The starting design is a 90-residue minibinder that lays two of its strands against a DUF1828 domain-containing protein from unclassified Spirulinaceae.

Target sequence: MKRAELEALGRSLRRINPSLLRKPADVSTRIWYQGGEPYFDVFVDLKAGEIDWFQVTLRGRFLCWRRDGTGWQTGTTNELQTEVQVLYPASKTVTLDDTLDGQFVHCVQSLLATRADDPLLGRLAAFCTQAYLQVS

Starting binder: GRIIHMFFIPYEADEEHPNFKNAVEVYQEALKKEGLNVSKKEIRKLINQLREDIDEVDEILEKLGLELIDVMAANLEIGIFFQLESKPRR

Predicted structure:
């Protein structure tokens, strides 16, 4: 992906009003950044100021991290499973990769790094570099 | 393994709505790939419970042989986006 495209994706991320989100009672803070194209979203949960969960979907790819010991996971969203016209994107599931997709991790890290002006997005970019270095 | 299901149900959709049917079919297929044979009837019950009260789905999932990992909903203009993360019980 070209640098100009990464910068455009990063600029498109907007924090969504928390009142639009429903979360389980045990989640202290849930933040949603909606991207400027369909199926581009960033989610993060904080517990006591620490990243507890982080998820990115972009163009049929999926990246997730959880503090529960699962670690880093990448995968594919199965968006092309129906021809039926639906309102909003068709229902989909994630097919997880057998091995971490370092190329997508790097893509996500690079796009988030364009948003270091947002302290949380900059923190997530730095967080992603650990997964990429372990894959490389 | 973990099953992550993302779907959207319009506020006025009933079980015959294309979005609702699509969500049922996709989840049933994903569960089958994990070795779980869950009926469409039980999945419709789960989705209806998610719409009614997102905090009250643990018992339904447990009866299906599933553990709840996480659930999220986002209220949009014409309906609710859901993400349900579950895994087979050992």
């Amino acid at each position: 992906m070209k640098r100009a495209e990464l910068e455009a994706l990063g600029r498109s991320l907007r924090r969504i009003n928390p009142s639009l989100l429903r979360k389980p009672a045990d989640v202290s803070t849930r933040i949603w950044y909606q991207g400027g194209e369909p199926y581009f979203d960033v989610f993060v949960d904080l517990k006591a100021g620490e990243i507890d969960w982080f998820q990115v979907t972009l163009r049929g790819r999926f990246l997730c991290w959880r503090r529960d010991g699962t670690g880093w996971q990448t995968g594919t969203t199965n968006e092309l499973q129906t021809e039926v016209q639906v309102l909003y994107p068709a229902s989909k599931t994630v097919t997880l990769d057998d091995t971490l997709d370092g190329q997508f991790v790097h893509c996500v890290q690079s796009l988030l790094a364009t948003r270091a002006d947002d302290p949380l997005l900059g923190r997530l970019a730095a967080f992603c570099t650990q997964a990429y270095l372990q894959v490389s | 393994g973990r099953i992550i299901h993302m779907f959207f149900i319009p506020y006025e959709a009933d079980e015959e709505h294309p979005n609702f049917k699509n969500a049922v079919e996709v989840y049933q297929e994903a569960l089958k790939k994990e070795g779980l044979n869950v009926s469409k009837k039980e999945i419709r019950k789960l989705i209806n419970q998610l719409r009614e009260d997102i905090d009250e789905v643990d018992e339904i999932l447990e009866k299906l042989g599933l553990e709840l990992i996480d659930v999220m909903a986002a209220n949009l203009e014409i309906g609710i986006f859901f993400q349900l993360e579950s895994k087979p019980r050992r």

The binder's first strand pairs backbone to backbone with target Lys92 and Val94, and its first helix rests against target Ser91 and Thr93. Its second strand pairs with target Leu20 and Arg22, setting binder Met72 against target Arg30 and Phe43. All structures and binding outcomes here are computer predictions, not measurements.

The predicted outcome for p.Asn22Asp + p.Ile54Pro + p.Asp55Asn, compared with the starting design, is a wash. Binder Asp22, in the first helix, keeps the hydrogen bond to the backbone of target Ser91, and Pro54 still leans on target Arg22. The starting design remains the current lead.

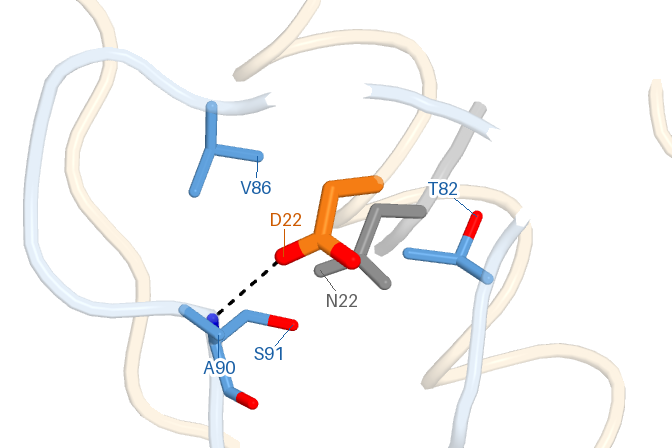
Binder p.Asn22Asp near target Val86 and Ser91, with the old side chain gray, the new one orange and target residues blue. Throughout, dashed lines are the polar contacts of just the one model drawn; the text follows the consensus of the predictions, so the two can differ.

For p.Arg2Gln + p.His17Trp, the model reports severely impaired binding, with no reliable placement on the target. Glutamine cannot reproduce the salt bridge from binder Arg2 to target Asp68. His17, also in a binder loop, has no stable contact to lose, though tryptophan there could affect the fold.

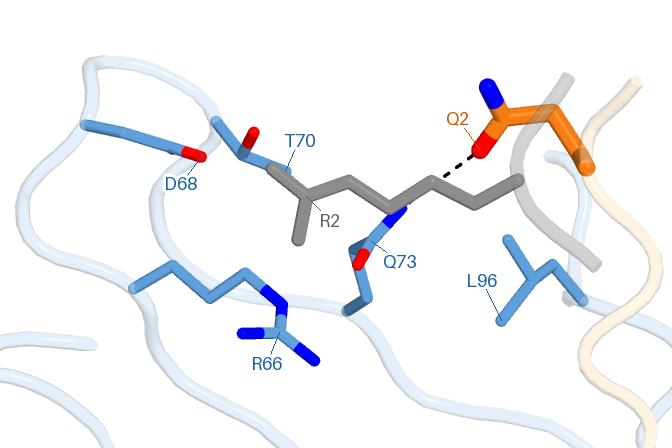
Binder p.Arg2Gln near target Arg66 and Asp68.

The mutant p.Ile4Met + p.Met6His + p.Met72Gln is flagged for a large predicted affinity loss, and its position becomes uncertain. In the current lead, Ile4 touches target Phe62 and Val94, Met6 touches target Lys92, and Met72 touches target Phe43. Making both methionines polar may weaken this greasy packing.

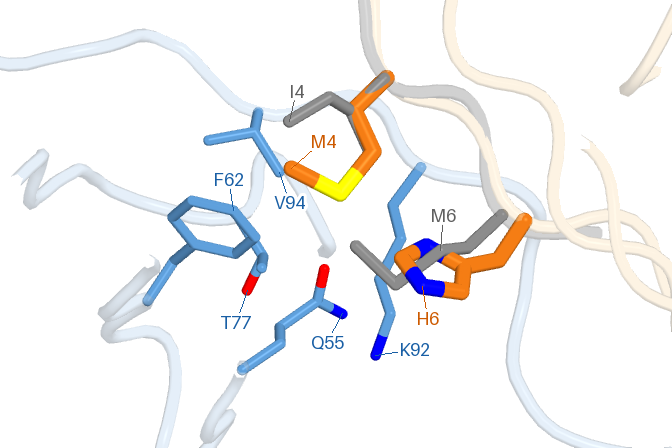
Binder p.Met6His + p.Ile4Met, overlaid on the earlier pose, near target Phe62, Lys92 and Val94.

With p.Pro18Glu + p.Ala73Lys + p.Gln83Arg, modelled complex formation suffers badly, leaving no dependable structure. Binder Ala73 sits against target Arg22, so lysine could bring charge repulsion. Arginine may also disrupt the hydrogen bond from Gln83, on the binder's third strand, to target Gln55.

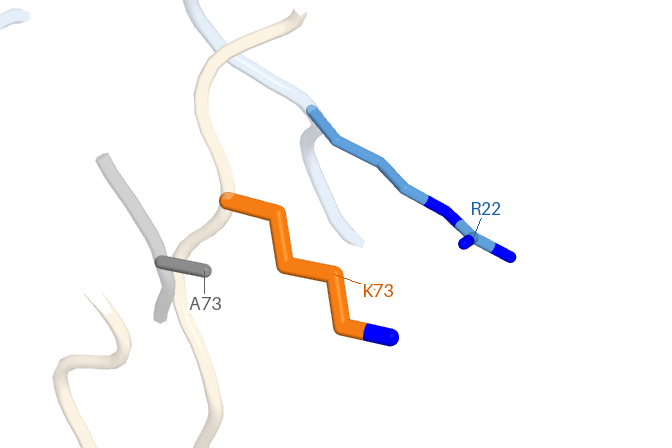
Binder p.Ala73Lys beside target Arg22.

Incorporating p.Leu50Ile + p.Asp70Glu + p.Glu85Ala is expected to reduce affinity sharply, and no convincing complex emerges. Binder Asp70 forms salt bridges with target Arg30 and Arg66, and binder Glu85 shares the latter. Lengthening one acid and removing the other plausibly upsets that network.

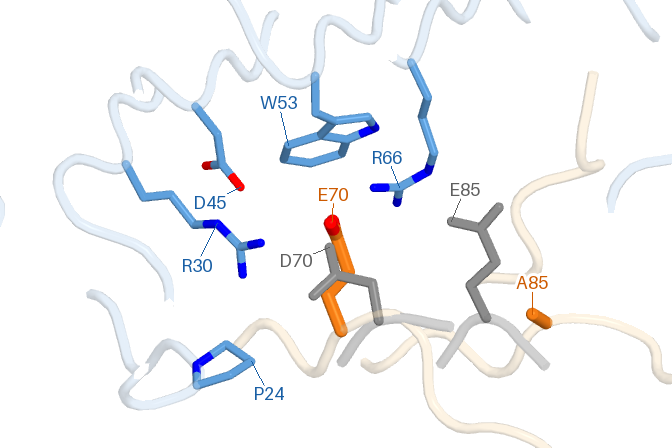
Binder p.Asp70Glu + p.Glu85Ala, overlaid on the earlier pose, near target Arg30 and Arg66.

Against the current lead, the computed outcome for p.Val26Ile + p.Asn75Asp is a large loss, with no clear docking. Binder Val26 touches target Ser91, while binder Asn75 pairs with target Leu20 through its backbone. Both replacements could in principle do the same, so the contacts leave this unexplained.

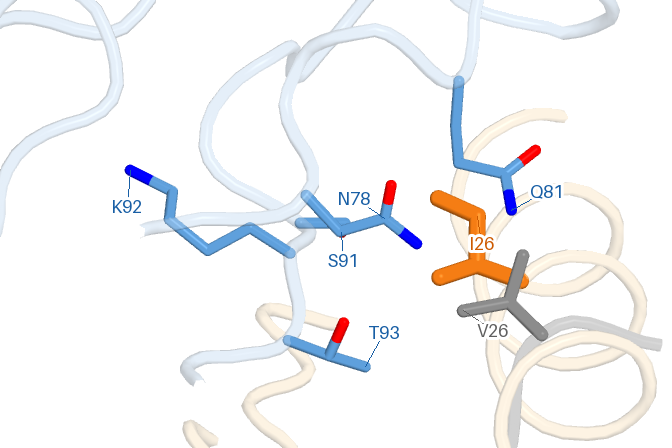
Binder p.Val26Ile near target Asn78, Ser91 and Lys92.

The model gives p.Asn22Gln + p.Ile69Val + p.Ala74Thr much poorer binding and cannot place it reliably. Branched threonine may crowd the spot where binder Ala74 meets target Trp32, and the longer glutamine may misalign the hydrogen bond to target Ser91.

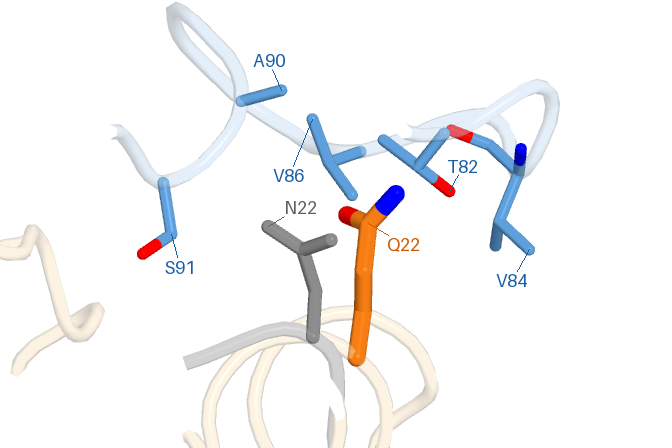
Binder p.Asn22Gln, overlaid on the earlier pose, near target Val86 and Ser91.

The pair p.Ala73Met + p.Ile78Asp registers a predicted affinity gain. Binder Met73 keeps the backbone pairing with target Arg22 and offers a longer, uncharged side chain to lie against it. Binder loop residue 78 trades target Leu87 for Tyr88. Either substitution could be responsible, and both enter the current lead.

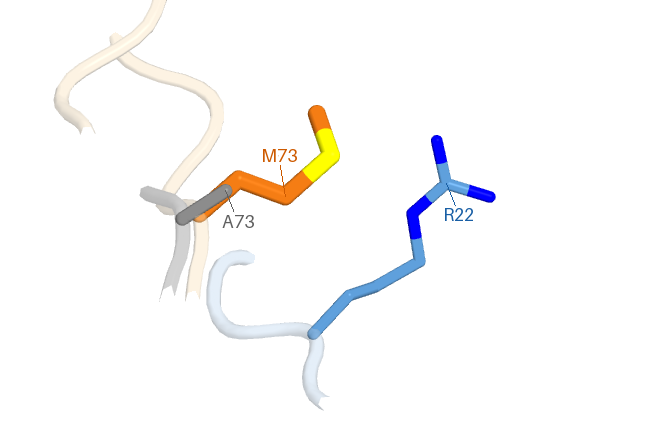
Binder p.Ala73Met beside target Arg22.

For p.His5Lys + p.Asn22Ala + p.Ala74Tyr, the modelled effect on complex formation is a loss. Binder Tyr74 reaches beyond target Trp32 to Leu21 and Phe43, but binder Ala22 gives up the hydrogen bond to target Ser91, and Lys5 loses histidine's packing on target Thr93. Packing slips elsewhere too, perhaps to accommodate the ring.

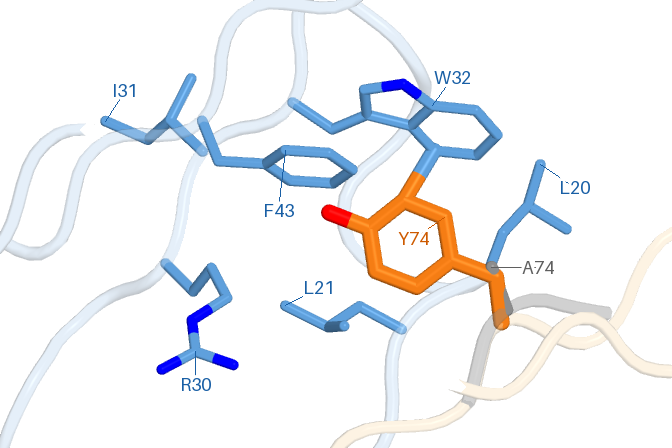
Binder p.Ala74Tyr near target Leu21, Trp32 and Phe43.

Introducing p.Val26Gln + p.Asp55Asn + p.Met72Phe is predicted to boost affinity greatly. Binder Phe72 retains target Arg30 and Phe43 and adds Leu21, Trp32 and Trp53, suggesting that a ring fills this aromatic patch better than methionine. Binder Gln26 gains a hydrogen bond to target Asn78, while Asn55 only grazes the target. All three carry forward, their separate contributions unknown.

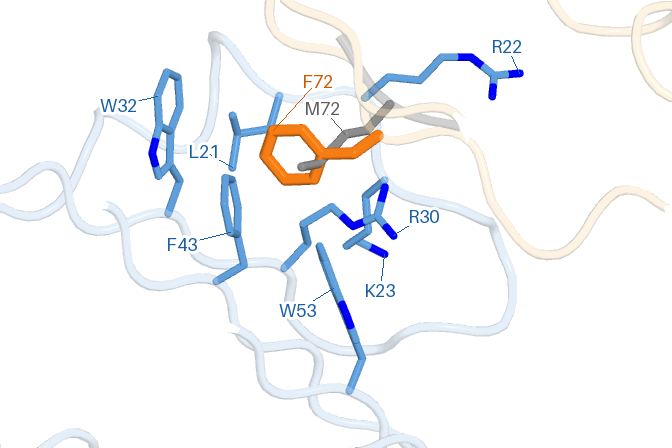
Binder p.Met72Phe among target Leu21, Arg30, Trp32, Phe43 and Trp53.

The predicted result of p.Met6Glu + p.Ile69Met + p.Gln83Tyr, relative to the current lead, is a heavy loss. Binder Glu6 gains a salt bridge with target Lys92 but approaches the like-charged target Asp41. Binder Ile4 also loses its backbone bond to target Val94, and binder residues 69 and 70 lose their packing and salt bridge to target Arg66. Tyrosine's new contact with target Trp53 apparently cannot compensate.

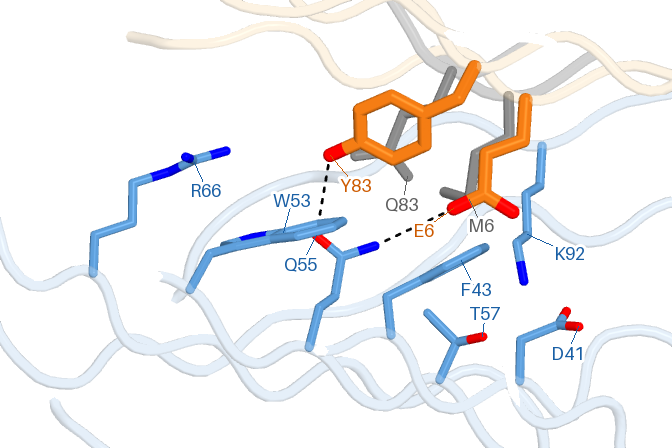
Binder p.Met6Glu + p.Gln83Tyr near target Asp41, Trp53, Gln55 and Lys92.

Modelling p.Ala30Leu + p.Leu76Phe + p.Gln83Lys shows strongly impaired binding. The bulkier Leu30 and Phe76 find new neighbors, but binder Lys83 drops the hydrogen bond to target Gln55, and the binder shifts. Its Ile4 now pairs with target Lys92 instead of Val94, so the added packing seems to come at the cost of strand alignment.

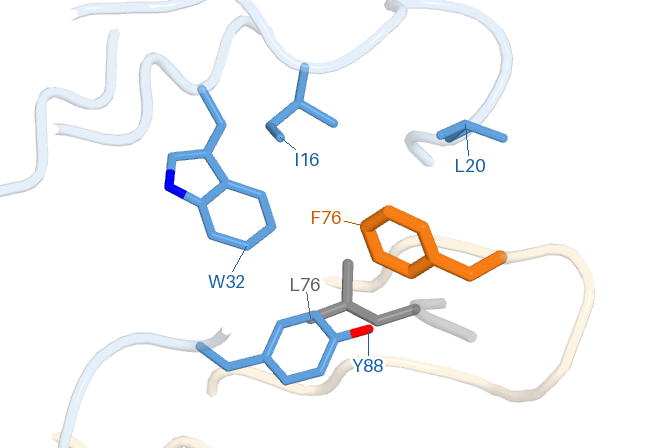
Binder p.Leu76Phe near target Leu20, Trp32 and Tyr88.

The mutant p.Asn19Asp + p.Gln26Tyr + p.Asn75Trp is flagged for a computed affinity gain and becomes the current lead. In the binder's first helix, Asp19 meets target Ala90, and Tyr26 exchanges a hydrogen bond for packing across target Asn78, Ser91 and Lys92. Binder Trp75 keeps its backbone bond and adds contact with target Arg22, a good partner for an aromatic ring. Binder Phe8 also gains a backbone bond to target Ala90.

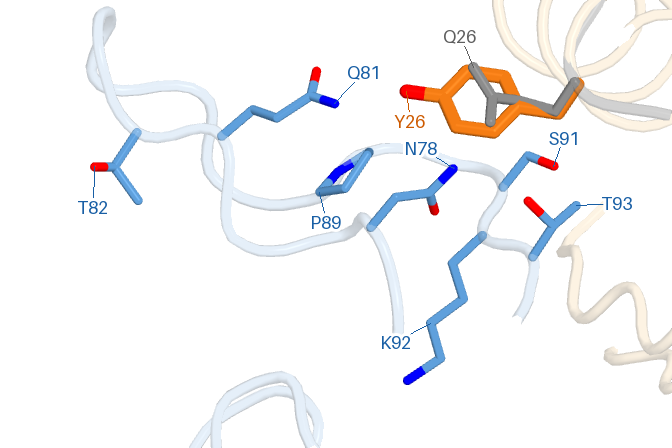
Binder p.Gln26Tyr near target Asn78, Ser91 and Lys92.

With p.Arg2Asn + p.Met73Leu + p.Leu76Gly, predicted complex formation falls steeply. Binder Leu73 preserves the contacts with target Arg22, which points suspicion elsewhere. Binder Asn2 makes no lasting contact, and Gly76 removes leucine's packing on target Trp32 while probably loosening the strand.

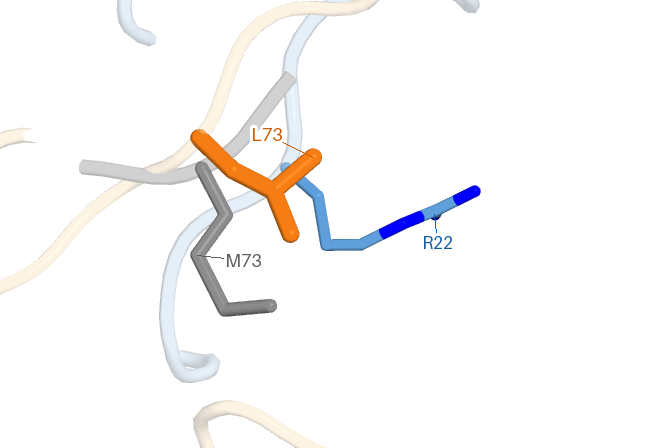
Binder p.Met73Leu beside target Arg22.

Adding p.Ala23Ser + p.Phe72Gln is expected to cut affinity drastically, and the binder finds no trustworthy position. Binder Ala23 only brushes target Ser91, so the likelier cause is putting a polar amide where Phe72 covers the target's aromatic patch.

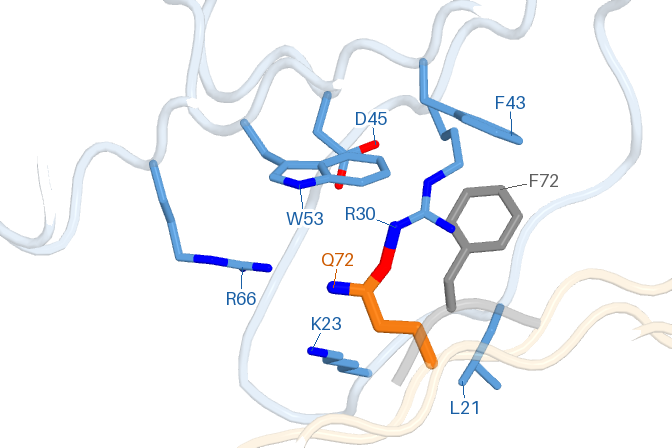
Binder p.Phe72Gln near target Leu21, Phe43 and Trp53.

The computed outcome for p.Val71Trp + p.Phe72Ile is a large loss against the current lead, with docking unresolved. Isoleucine is hydrophobic but may lack the reach of phenylalanine's ring. Tryptophan could also disturb the backbone hydrogen bonds linking binder Val71 to target Arg22 and Arg30.

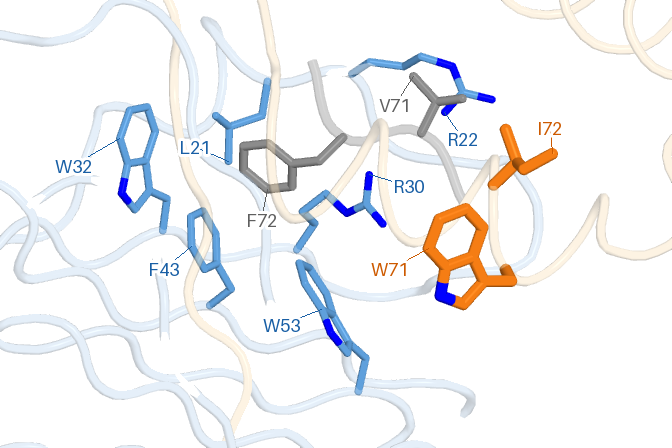
Binder p.Phe72Ile + p.Val71Trp, overlaid on the earlier pose, near target Arg22, Arg30, Trp32 and Phe43.

For p.Ala30Lys + p.Met73Glu + p.Leu76Glu, the model returns far weaker binding and no credible arrangement. Charges replace nonpolar side chains that touch target Thr93, Arg22 and Trp32, respectively. Any attraction between binder Glu73 and target Arg22 seems insufficient to offset that.

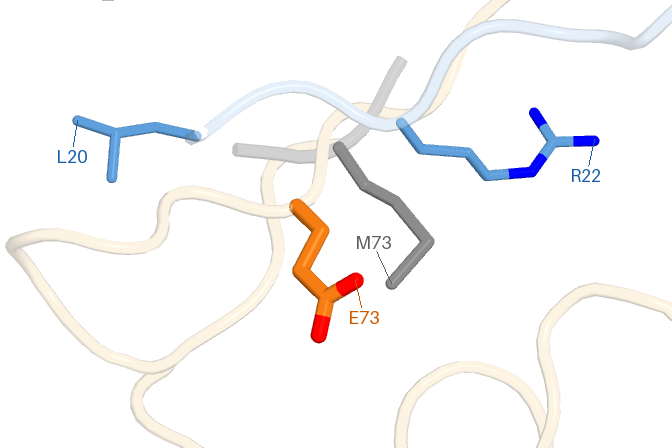
Binder p.Met73Glu, overlaid on the earlier pose, near target Leu20 and Arg22.

The pair p.Tyr26Ile + p.Ile54Ser registers little predicted change in affinity and is not kept. Binder Ile26 retains only target Lys92, and Ser54, in the third helix, lets go of target Arg22. A new salt bridge from binder Asp53 to that arginine may make up the difference.

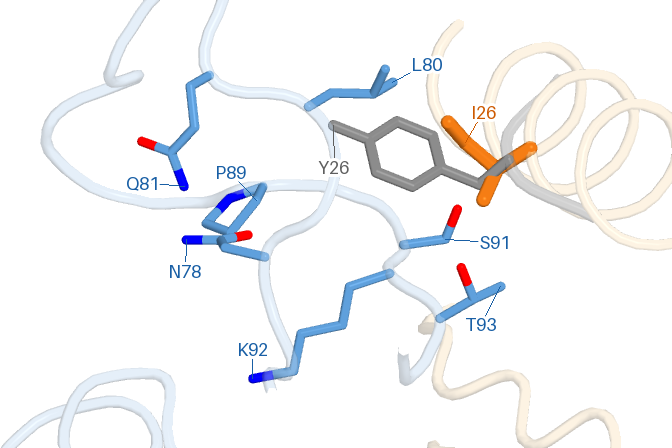
Binder p.Tyr26Ile near target Asn78, Ser91 and Lys92.

The modelled consequence of p.Ala30His + p.Val71Glu + p.Ala74Met is a major loss of complex formation, with no well-defined fit. The two binder alanines lie against target Thr93 and Trp32, where larger side chains may lack room, and Glu71 adds a charge to a paired strand.

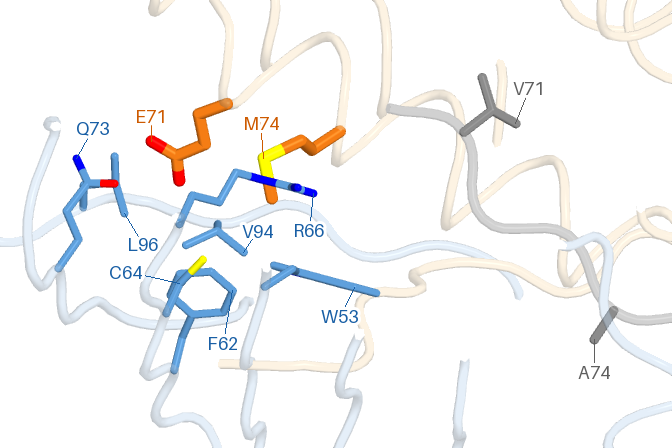
Binder p.Ala74Met + p.Val71Glu, overlaid on the earlier pose, with target Trp53, Phe62 and Arg66.

The best design overall carries p.Asn19Asp + p.Val26Tyr + p.Asp55Asn + p.Met72Phe + p.Ala73Met + p.Asn75Trp + p.Ile78Asp. It is predicted to bind far better than the start, with a confidently modelled interface.

Final binder: GRIIHMFFIPYEADEEHPDFKNAVEYYQEALKKEGLNVSKKEIRKLINQLREDINEVDEILEKLGLELIDVFMAWLEDGIFFQLESKPRR

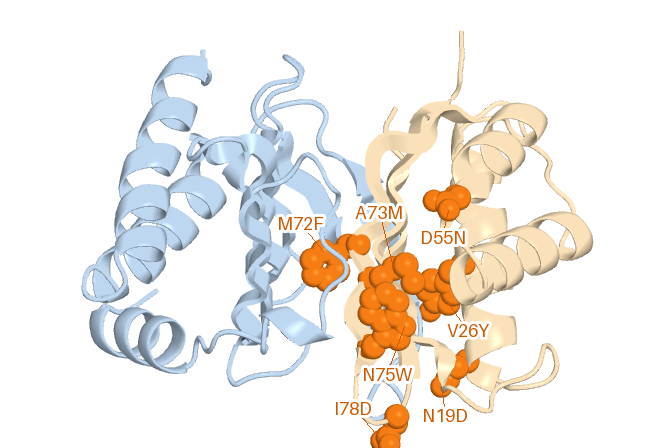
The whole final complex, with the target pale blue, the binder pale orange and side chains that differ from the start as orange spheres.

The predictions favor a binder that keeps two stretches of backbone pairing: its residues 4, 6 and 8 with target Val94, Lys92 and Ala90, and its residues 73 and 75 with target Arg22 and Leu20. Along those binder strands, they favor phenylalanine at 72 for the target's aromatic patch, nonpolar side chains at 4 and 6, leucine at 76, and methionine at 73 and tryptophan at 75 against target Arg22. Binder Asp70 and Glu85 complement the target's arginines, and binder Gln83 hydrogen bonds to target Gln55. Binder positions 26 and 54 appear more forgiving.

Every mutant combines substitutions, so these preferences are inferences. With that caution, the predictions argue against making binder position 6 or 72 polar, putting a charge at 73, enlarging the alanines at 30 and 74, or replacing Arg2, Leu76 or Gln83. They favor extra packing when it leaves the paired strands aligned.